The target was the Death on curing protein (Doc toxin) from Methylovulum miyakonense.

Target sequence: MVNKIYLAQIYFTDLSAYKIRPILVIKELDNDCICLQLTSQYRDNRIKLTNDDLIDGILKTDSLIIVPKNFTLHKTVLKRYIGEIKREKAVDIYKNFCKEIGCNK

Starting minibinder: FEFEFEDDNEEDKLENIYYLVLILADDYSPRRLAREIIRILRKKGISVSSFRRYFRRFRRSFPGSIDADFFRRFIRYLQ

This is the structural model for those sequences.
């Protein structure tokens, strides 16, 4: 599951609304995954992700990874596999994530 | 940290439904899926033509596990 992109379907507390978004799994747990969101909207400090960064699958459009915001999601909400990022891209993302949360100098 | 996804806007409504099509494509025929999507669009007050245009924008970016024939048939039933 790690370094793979899935469509995650999340229901909000009122259960009448849901969102489906692509997410990158950065860590697999027993029943959950730690995930980062993909978006098509540019902002500073978001990490660019294009189809050239994939070893498998296809992105709908050029994307950005939101850091350091993350989610712990139950594996069952990951509804559809989209693709897998290249190892060198994963390293870049992990370094940026660690920088944003203050775990590196 | 917020639990909510970021970048929630009007295009998000179309995008949510686009992603729903991708999730359901493994379980539905193109015709059945188009019927379900039309029902959802009507319930949310979104025109079928607007969604059809949105969906067509990504015809070259459709995930490889969903073939071009499925896409073509789904679009044809989506009126």
């Amino acid at each position: 599951m790690v370094n793979k992109i899935y469509l995650a379907q999340i229901y909000f507390t009122d259960l009448s609304a849901y969102k489906i978004r692509p997410i990158l799994v950065i860590k697999e747990l027993d029943n959950d995954c730690i995930c980062l969101q993909l978006t098509s909207q540019y902002r500073d400090n978001r990490i660019k992700l294009t189809n050239d960064d994939l070893i498998d699958g296809i992105l709908k459009t050029d994307s950005l990874i939101i850091v350091p915001k993350n989610f712990t999601l139950h594996k069952t909400v990951l509804k559809r596999y989209i693709g897998e990022i290249k190892r060198e891209k994963a390293v870049d993302i992990y370094k940026n994530f660690c920088k944003e949360i203050g775990c590196n100098k | 940290f917020e639990f909510e996804f970021e970048d929630d806007n009007e295009e998000d409504k179309l995008e949510n439904i686009y992603y729903l099509v991708l999730i359901l494509a493994d379980d539905y025929s193109p015709r059945r899926l188009a019927r379900e999507i039309i029902r959802i669009l009507r319930k949310k007050g979104i025109s079928v033509s607007s969604f059809r245009r949105y969906f067509r924008r990504f015809r070259r970016s459709f995930p490889g596990s969903i073939d071009a024939d499925f896409f073509r048939r789904f679009i044809r039933y989506l009126q």

All structures and binding effects described here were predicted by computation, and none was measured experimentally.

## Mutant 1: Y19W

Y19W was predicted to diminish binding sharply. In the binder's first helix, Y19 had nestled against target residues L7, I20, P22 and K60. With tryptophan there, the complex could not be modelled reliably, suggesting that this enclosed site had no room for a larger ring.

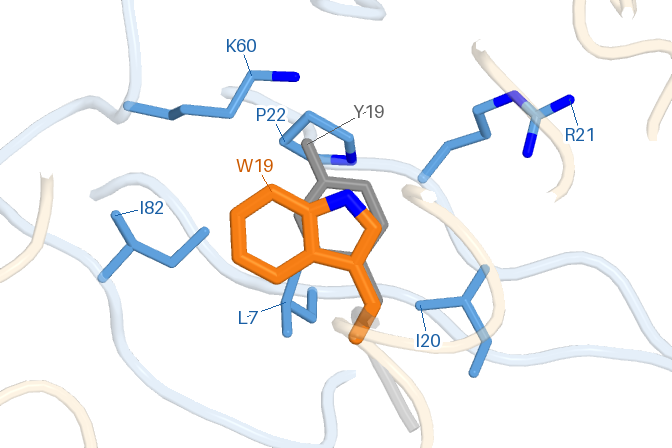
Y19W beside target L7, I20, R21, P22, K60 and I82, with the old side chain in gray, the new one in orange and target residues in blue. Each close-up shows one of several predicted models, with close polar atoms joined by dashes; the text counts only contacts that most of the models share.

## Mutant 2: E4K+E15K+D26N

E4K+E15K+D26N was expected to reduce affinity greatly. E4, in the binder's N-terminal loop, had made a backbone hydrogen bond to target K69, while E15 and D26 in the first helix formed salt bridges with target K60 and R80. No dependable binding mode emerged. Removing acids that faced basic residues was a plausible cause, though the substitutions could not be judged separately.

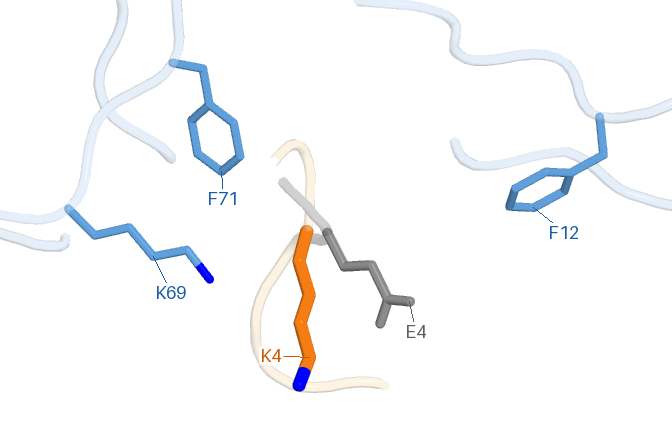
The E4K substitution with target F12, K69 and F71.

## Mutant 3: Y18N

A steep loss of binding was predicted for Y18N. Y18 of the binder's first helix had rested against target K60, and the mutant could not be placed with confidence. An aromatic ring can cover the hydrocarbon stem of a lysine, which short, polar asparagine probably could not do.

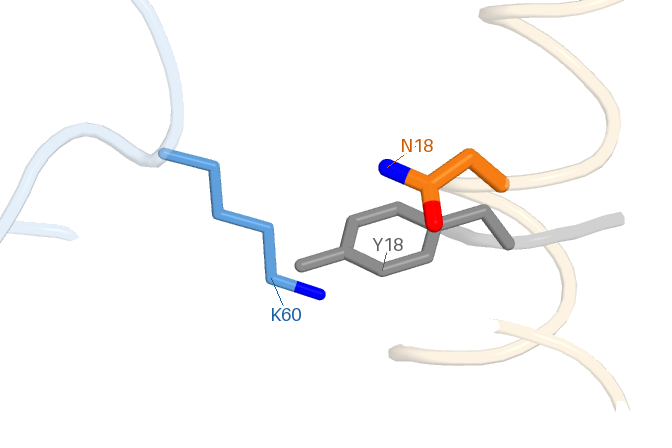
Y18N next to target K60.

## Mutant 4: L20F

L20F was expected to cut affinity substantially. Binder L20, also in the first helix, had made a hydrophobic contact with I20 on a target strand. Phenylalanine kept the position nonpolar but gave no trustworthy complex, perhaps because its broad, rigid ring fitted poorly.

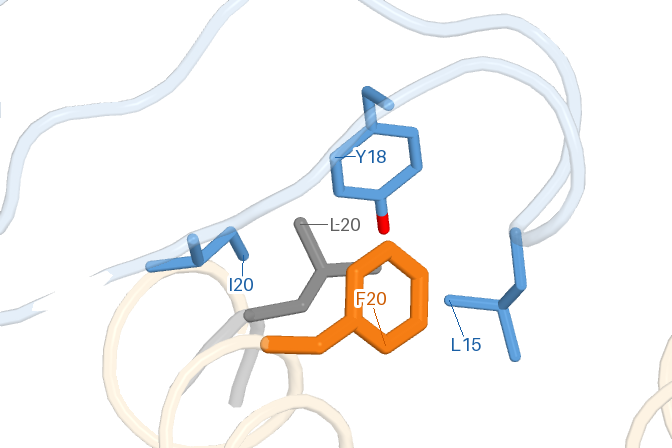
L20F with target L15, Y18 and I20.

## Mutant 5: L22F

L22F was predicted to leave binding much weaker. In the first helix, binder L22 had touched target L7 and hydrogen-bonded through its backbone to target R80. The mutant's placement was uncertain. Phenylalanine has the same backbone groups, so its extra bulk was the likelier problem.

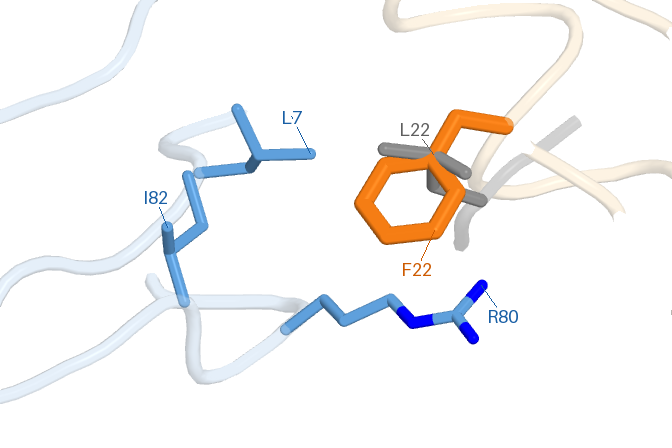
L22F among target L7, R80 and I82.

## Mutant 6: S61A

S61A was predicted to boost binding, and it became the current lead. S61, in a binder loop, had contacted target K60 and hydrogen-bonded to its backbone. Alanine gave up that bond but touched both K60 and I58, so a small nonpolar group seemed to suit this target loop.

The binder's N-terminal loop also adjusted. F1 reached target I10, E2 met target F71 and took over the backbone bond to target K69 from E4, and F5 left target Q37 and F71.

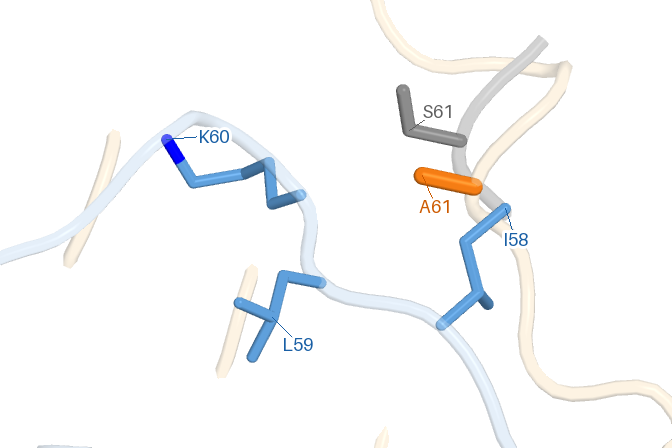
S61A beside target I58, L59 and K60.

## Mutant 7: F58S

Affinity was expected to fall far below that of the current lead with F58S. F58, in the binder's third helix, had lain against target K60. Serine still touched the lysine but offered much less nonpolar surface, which probably mattered. The target contacts recently gained by binder F1 and E2 also disappeared.

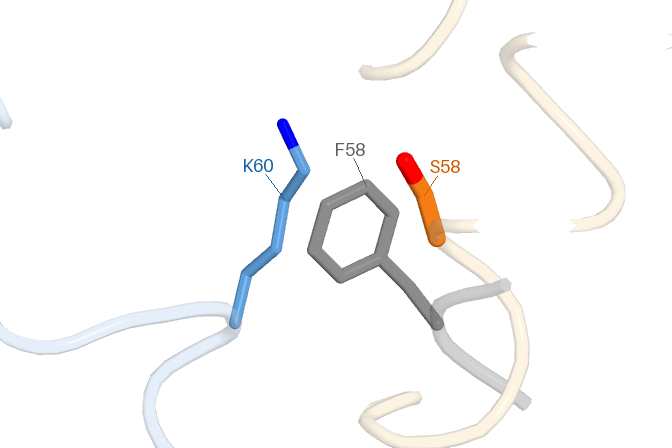
F58S next to target K60.

## Mutant 8: N16Q

N16Q was expected to enhance affinity greatly, and it joined S61A in the current lead. At this first-helix position, both amides touched target K19 and hydrogen-bonded to the backbone of target I20. Glutamine lost asparagine's bond to target R21, and binder D12 lost its salt bridges to target K19 and R21.

Farther away, binder P63 gained contact with target I82, while binder S65 bonded through its backbone to target R80 and also to the backbone of target Y81. The longer side chain may have let the binder settle more favorably, since the local contacts alone did not explain the gain.

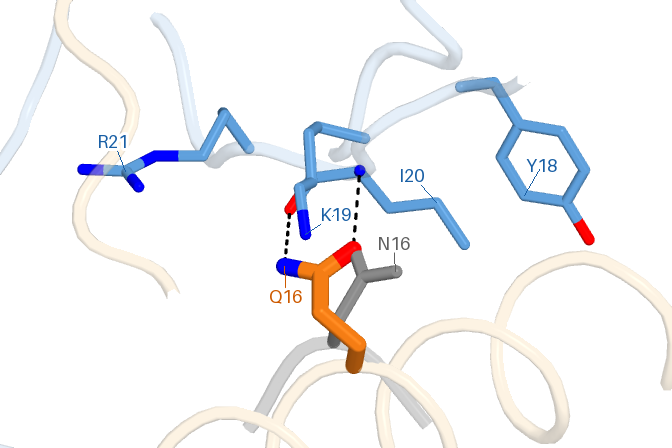
N16Q with target Y18, K19, I20 and R21.

## Mutant 9: S65I

S65I was predicted to diminish binding severely. Isoleucine in this binder loop kept the backbone bond to target R80 and leaned against that residue, but had no hydroxyl to bond with the backbone of target Y81. Binder P63 also lost target I82. A small polar side chain apparently suited this strand better than a branched hydrophobic one.

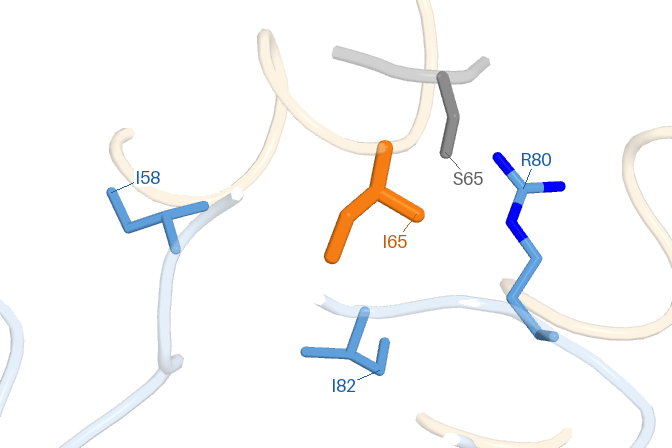
S65I with target I58, R80 and I82, the old binder overlaid on the new pose.

## Mutant 10: E6Q

E6Q was expected to leave affinity essentially unchanged, and the current lead was retained. In the N-terminal loop, binder E6 had formed a salt bridge with target R21, hydrogen-bonded to T39 and touched Q41. Glutamine kept only the Q41 contact. Those polar bonds evidently added little, perhaps because water competed for them.

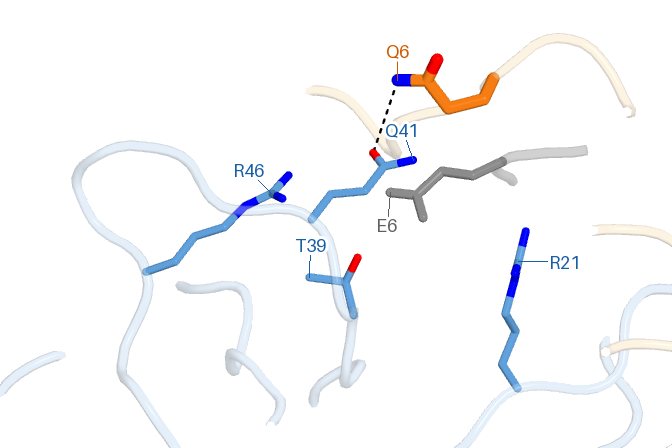
E6Q with target R21, T39, Q41 and R46.

## Mutant 11: F3L+S50A+F55L

F3L+S50A+F55L was expected to reduce affinity, so it was set aside. Binder F3 had contacted target I10, I23, Q37, F71 and L73. In a shifted binding mode, L3 met target Y18 and I20 instead, and binder F1 reached target Y11, L15 and Y18. Binder E4 lost its bonds to target Q37 and R46.

Positions 50 and 55, in the binder's third helix, had no stable target contact before or after. They might have affected the binder's own fold, but no single substitution could be blamed.

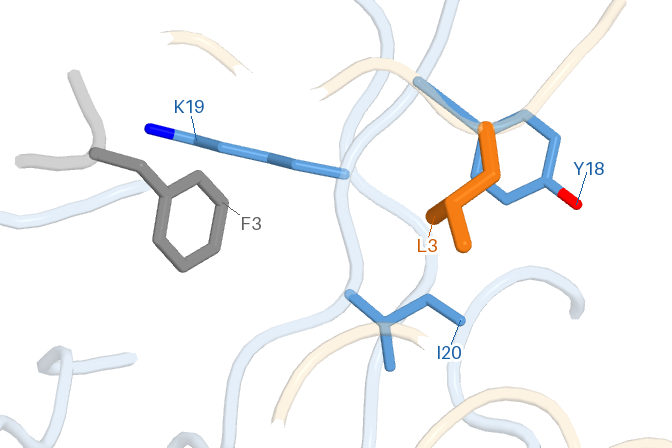
F3L with target Y18, K19 and I20, the old binder superimposed on the new pose.

## Mutant 12: A61W

For A61W, the prediction was a large drop in binding. Binder A61 had by now been touching only target I58, and tryptophan reached both I58 and K60. However, nearby binder S65 lost its hydrogen bonds to target R80 and Y81. The large ring probably displaced the loop, consistent with this position favoring a small residue.

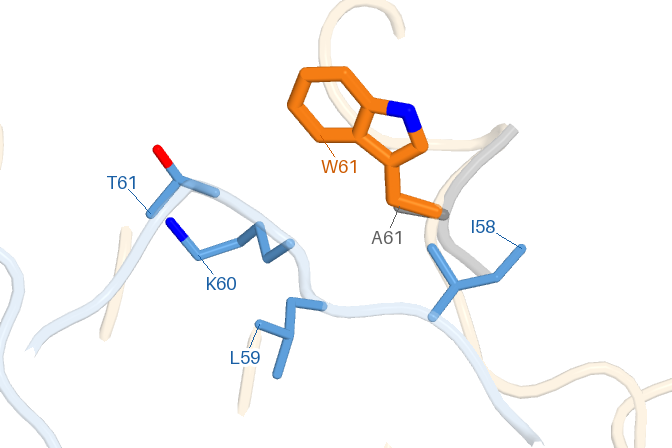
A61W beside target I58, L59, K60 and T61.

## Mutant 13: E6Q+D26W+Y54L

E6Q+D26W+Y54L was expected to reduce affinity drastically, and it yielded no reliable complex. Besides the polar contacts of binder E6, the substitutions removed the salt bridge from D26 to target R80 and the hydrogen bond from third-helix Y54 to target K60. Because E6Q alone had been neutral, suspicion fell on D26W, Y54L or both, each of which replaced a basic residue's polar partner with a hydrophobic group.

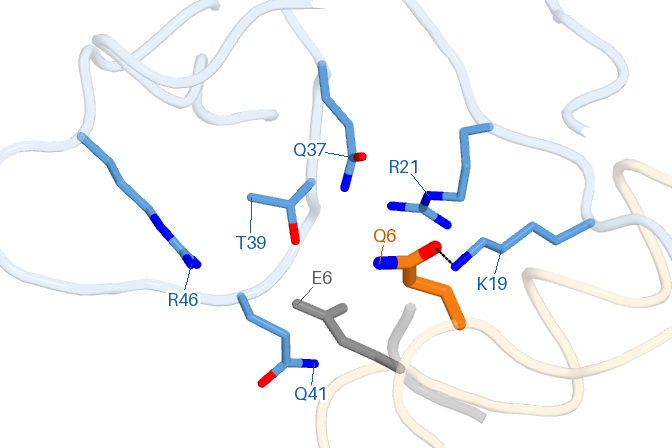
The E6Q substitution with target K19, R21, Q37, T39, Q41 and R46.

## Mutant 14: L20I

L20I was predicted to diminish binding strongly. Leucine in the current lead had contacted target Y18 and I20, whereas isoleucine only grazed target I20. Binder A61 and P63 also lost their contacts with target I58 and I82. Isoleucine matches leucine in size but branches nearer the backbone, so this result, together with L20F, pointed to a need for leucine's particular shape.

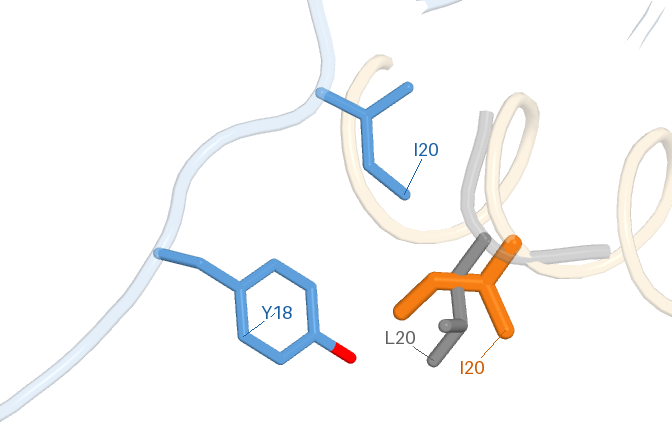
L20I with target Y18 and I20.

## Mutant 15: I23F

A major reduction in affinity was expected from I23F. In the binder's first helix, I23 had fitted against target L7, Q9, I20 and K79. Phenylalanine kept all of these and added target A8, while binder D27 gained a salt bridge to target K79. Yet binder F3 lost target I23, Q37 and F71. The ring may have nudged the binder out of its best fit, a cost that the added contacts did not repay.

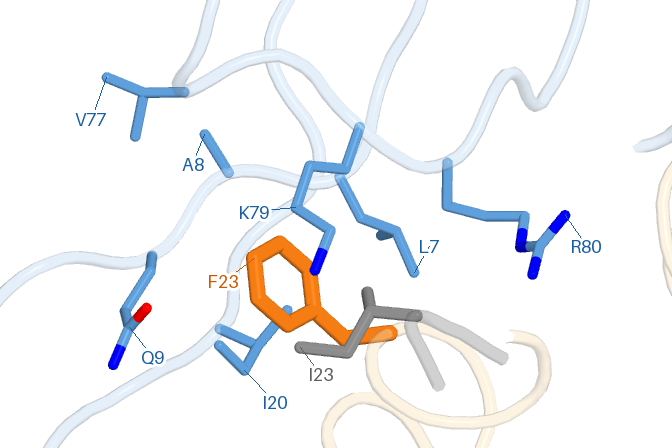
I23F among target L7, A8, Q9, I20, V77, K79 and R80.

## Mutant 16: E4K

E4K by itself was predicted to have little effect on binding, and the current lead stayed in place. Binder E4 had made a backbone bond to target Q37 and salt bridges with R43 and R46, while lysine touched target F12 instead. Tolerance of this charge reversal suggested that the salt bridges were dispensable. It also pointed toward E15K or D26N as the trouble in mutant 2, although the background had since changed.

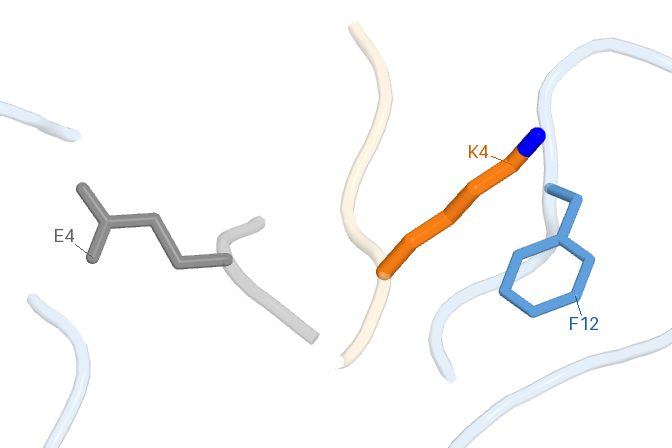
E4K beside target F12, the old binder overlaid on the new pose.

## Mutant 17: E2P+F3L+E4A

E2P+F3L+E4A was expected to enhance affinity, and it became the current lead. The binding mode shifted, and these N-terminal residues exchanged their former partners, including target K69, F71, R43 and R46, for a different surface. Binder P2 lay against target A17 and Y18, L3 against target Y18 and I20, and A4 against target F12 and K19.

P2 and A4 both formed backbone-to-backbone hydrogen bonds with target Y18, much as neighboring strands do. That pairing may have anchored the loop, with proline limiting its flexibility. The credit belonged to the set, since F3L had also appeared in the less favorable mutant 11.

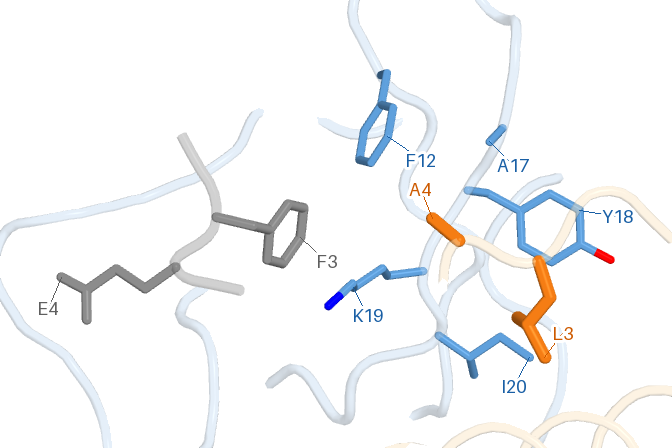
E4A and F3L with target F12, A17, Y18, K19 and I20, the old binder superimposed on the new pose.

## What the predictions favored

The best design carried E2P+F3L+E4A+N16Q+S61A. Its interface was modelled with confidence, and it was predicted to bind far more strongly than the starting minibinder.

Final sequence: FPLAFEDDNEEDKLEQIYYLVLILADDYSPRRLAREIIRILRKKGISVSSFRRYFRRFRRAFPGSIDADFFRRFIRYLQ

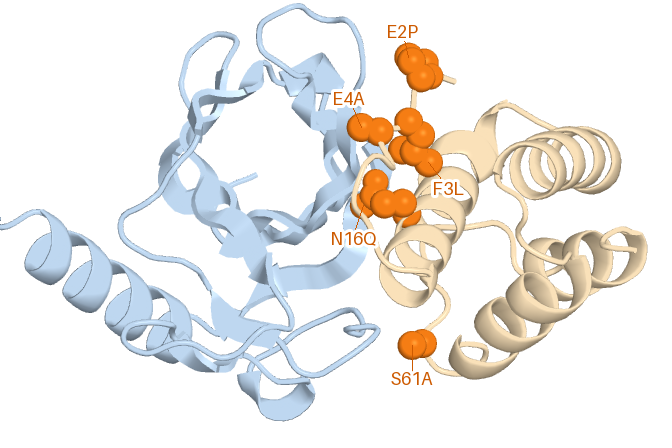
The final complex, with the target in pale blue, the binder in pale orange and side chains that differ from the start as orange spheres.

The predictions favored a closely fitted core of binder Y19, L20, L22 and I23 over the target strands bearing L7 and I20. Around target K60, they favored aromatic residues at binder positions 18 and 58. The polar partners of target K60 (binder E15 and Y54) and R80 (binder D26) also seemed worth keeping, though they were only changed in combinations.

Beyond that core, the preferred binder residues were glutamine at 16 to bond with the backbone of target I20, alanine at 61 beside target I58, and serine at 65 for target R80 and Y81. At positions 2 to 4, a nonpolar proline, leucine and alanine stretch paired with target Y18, while the acidic charges at 4 and 6 each appeared optional.

The changes to avoid were larger rings at binder positions 19, 20, 22 and 23, altered branching at 20, small polar replacements at 18 and 58, and bulky side chains at 61 and 65.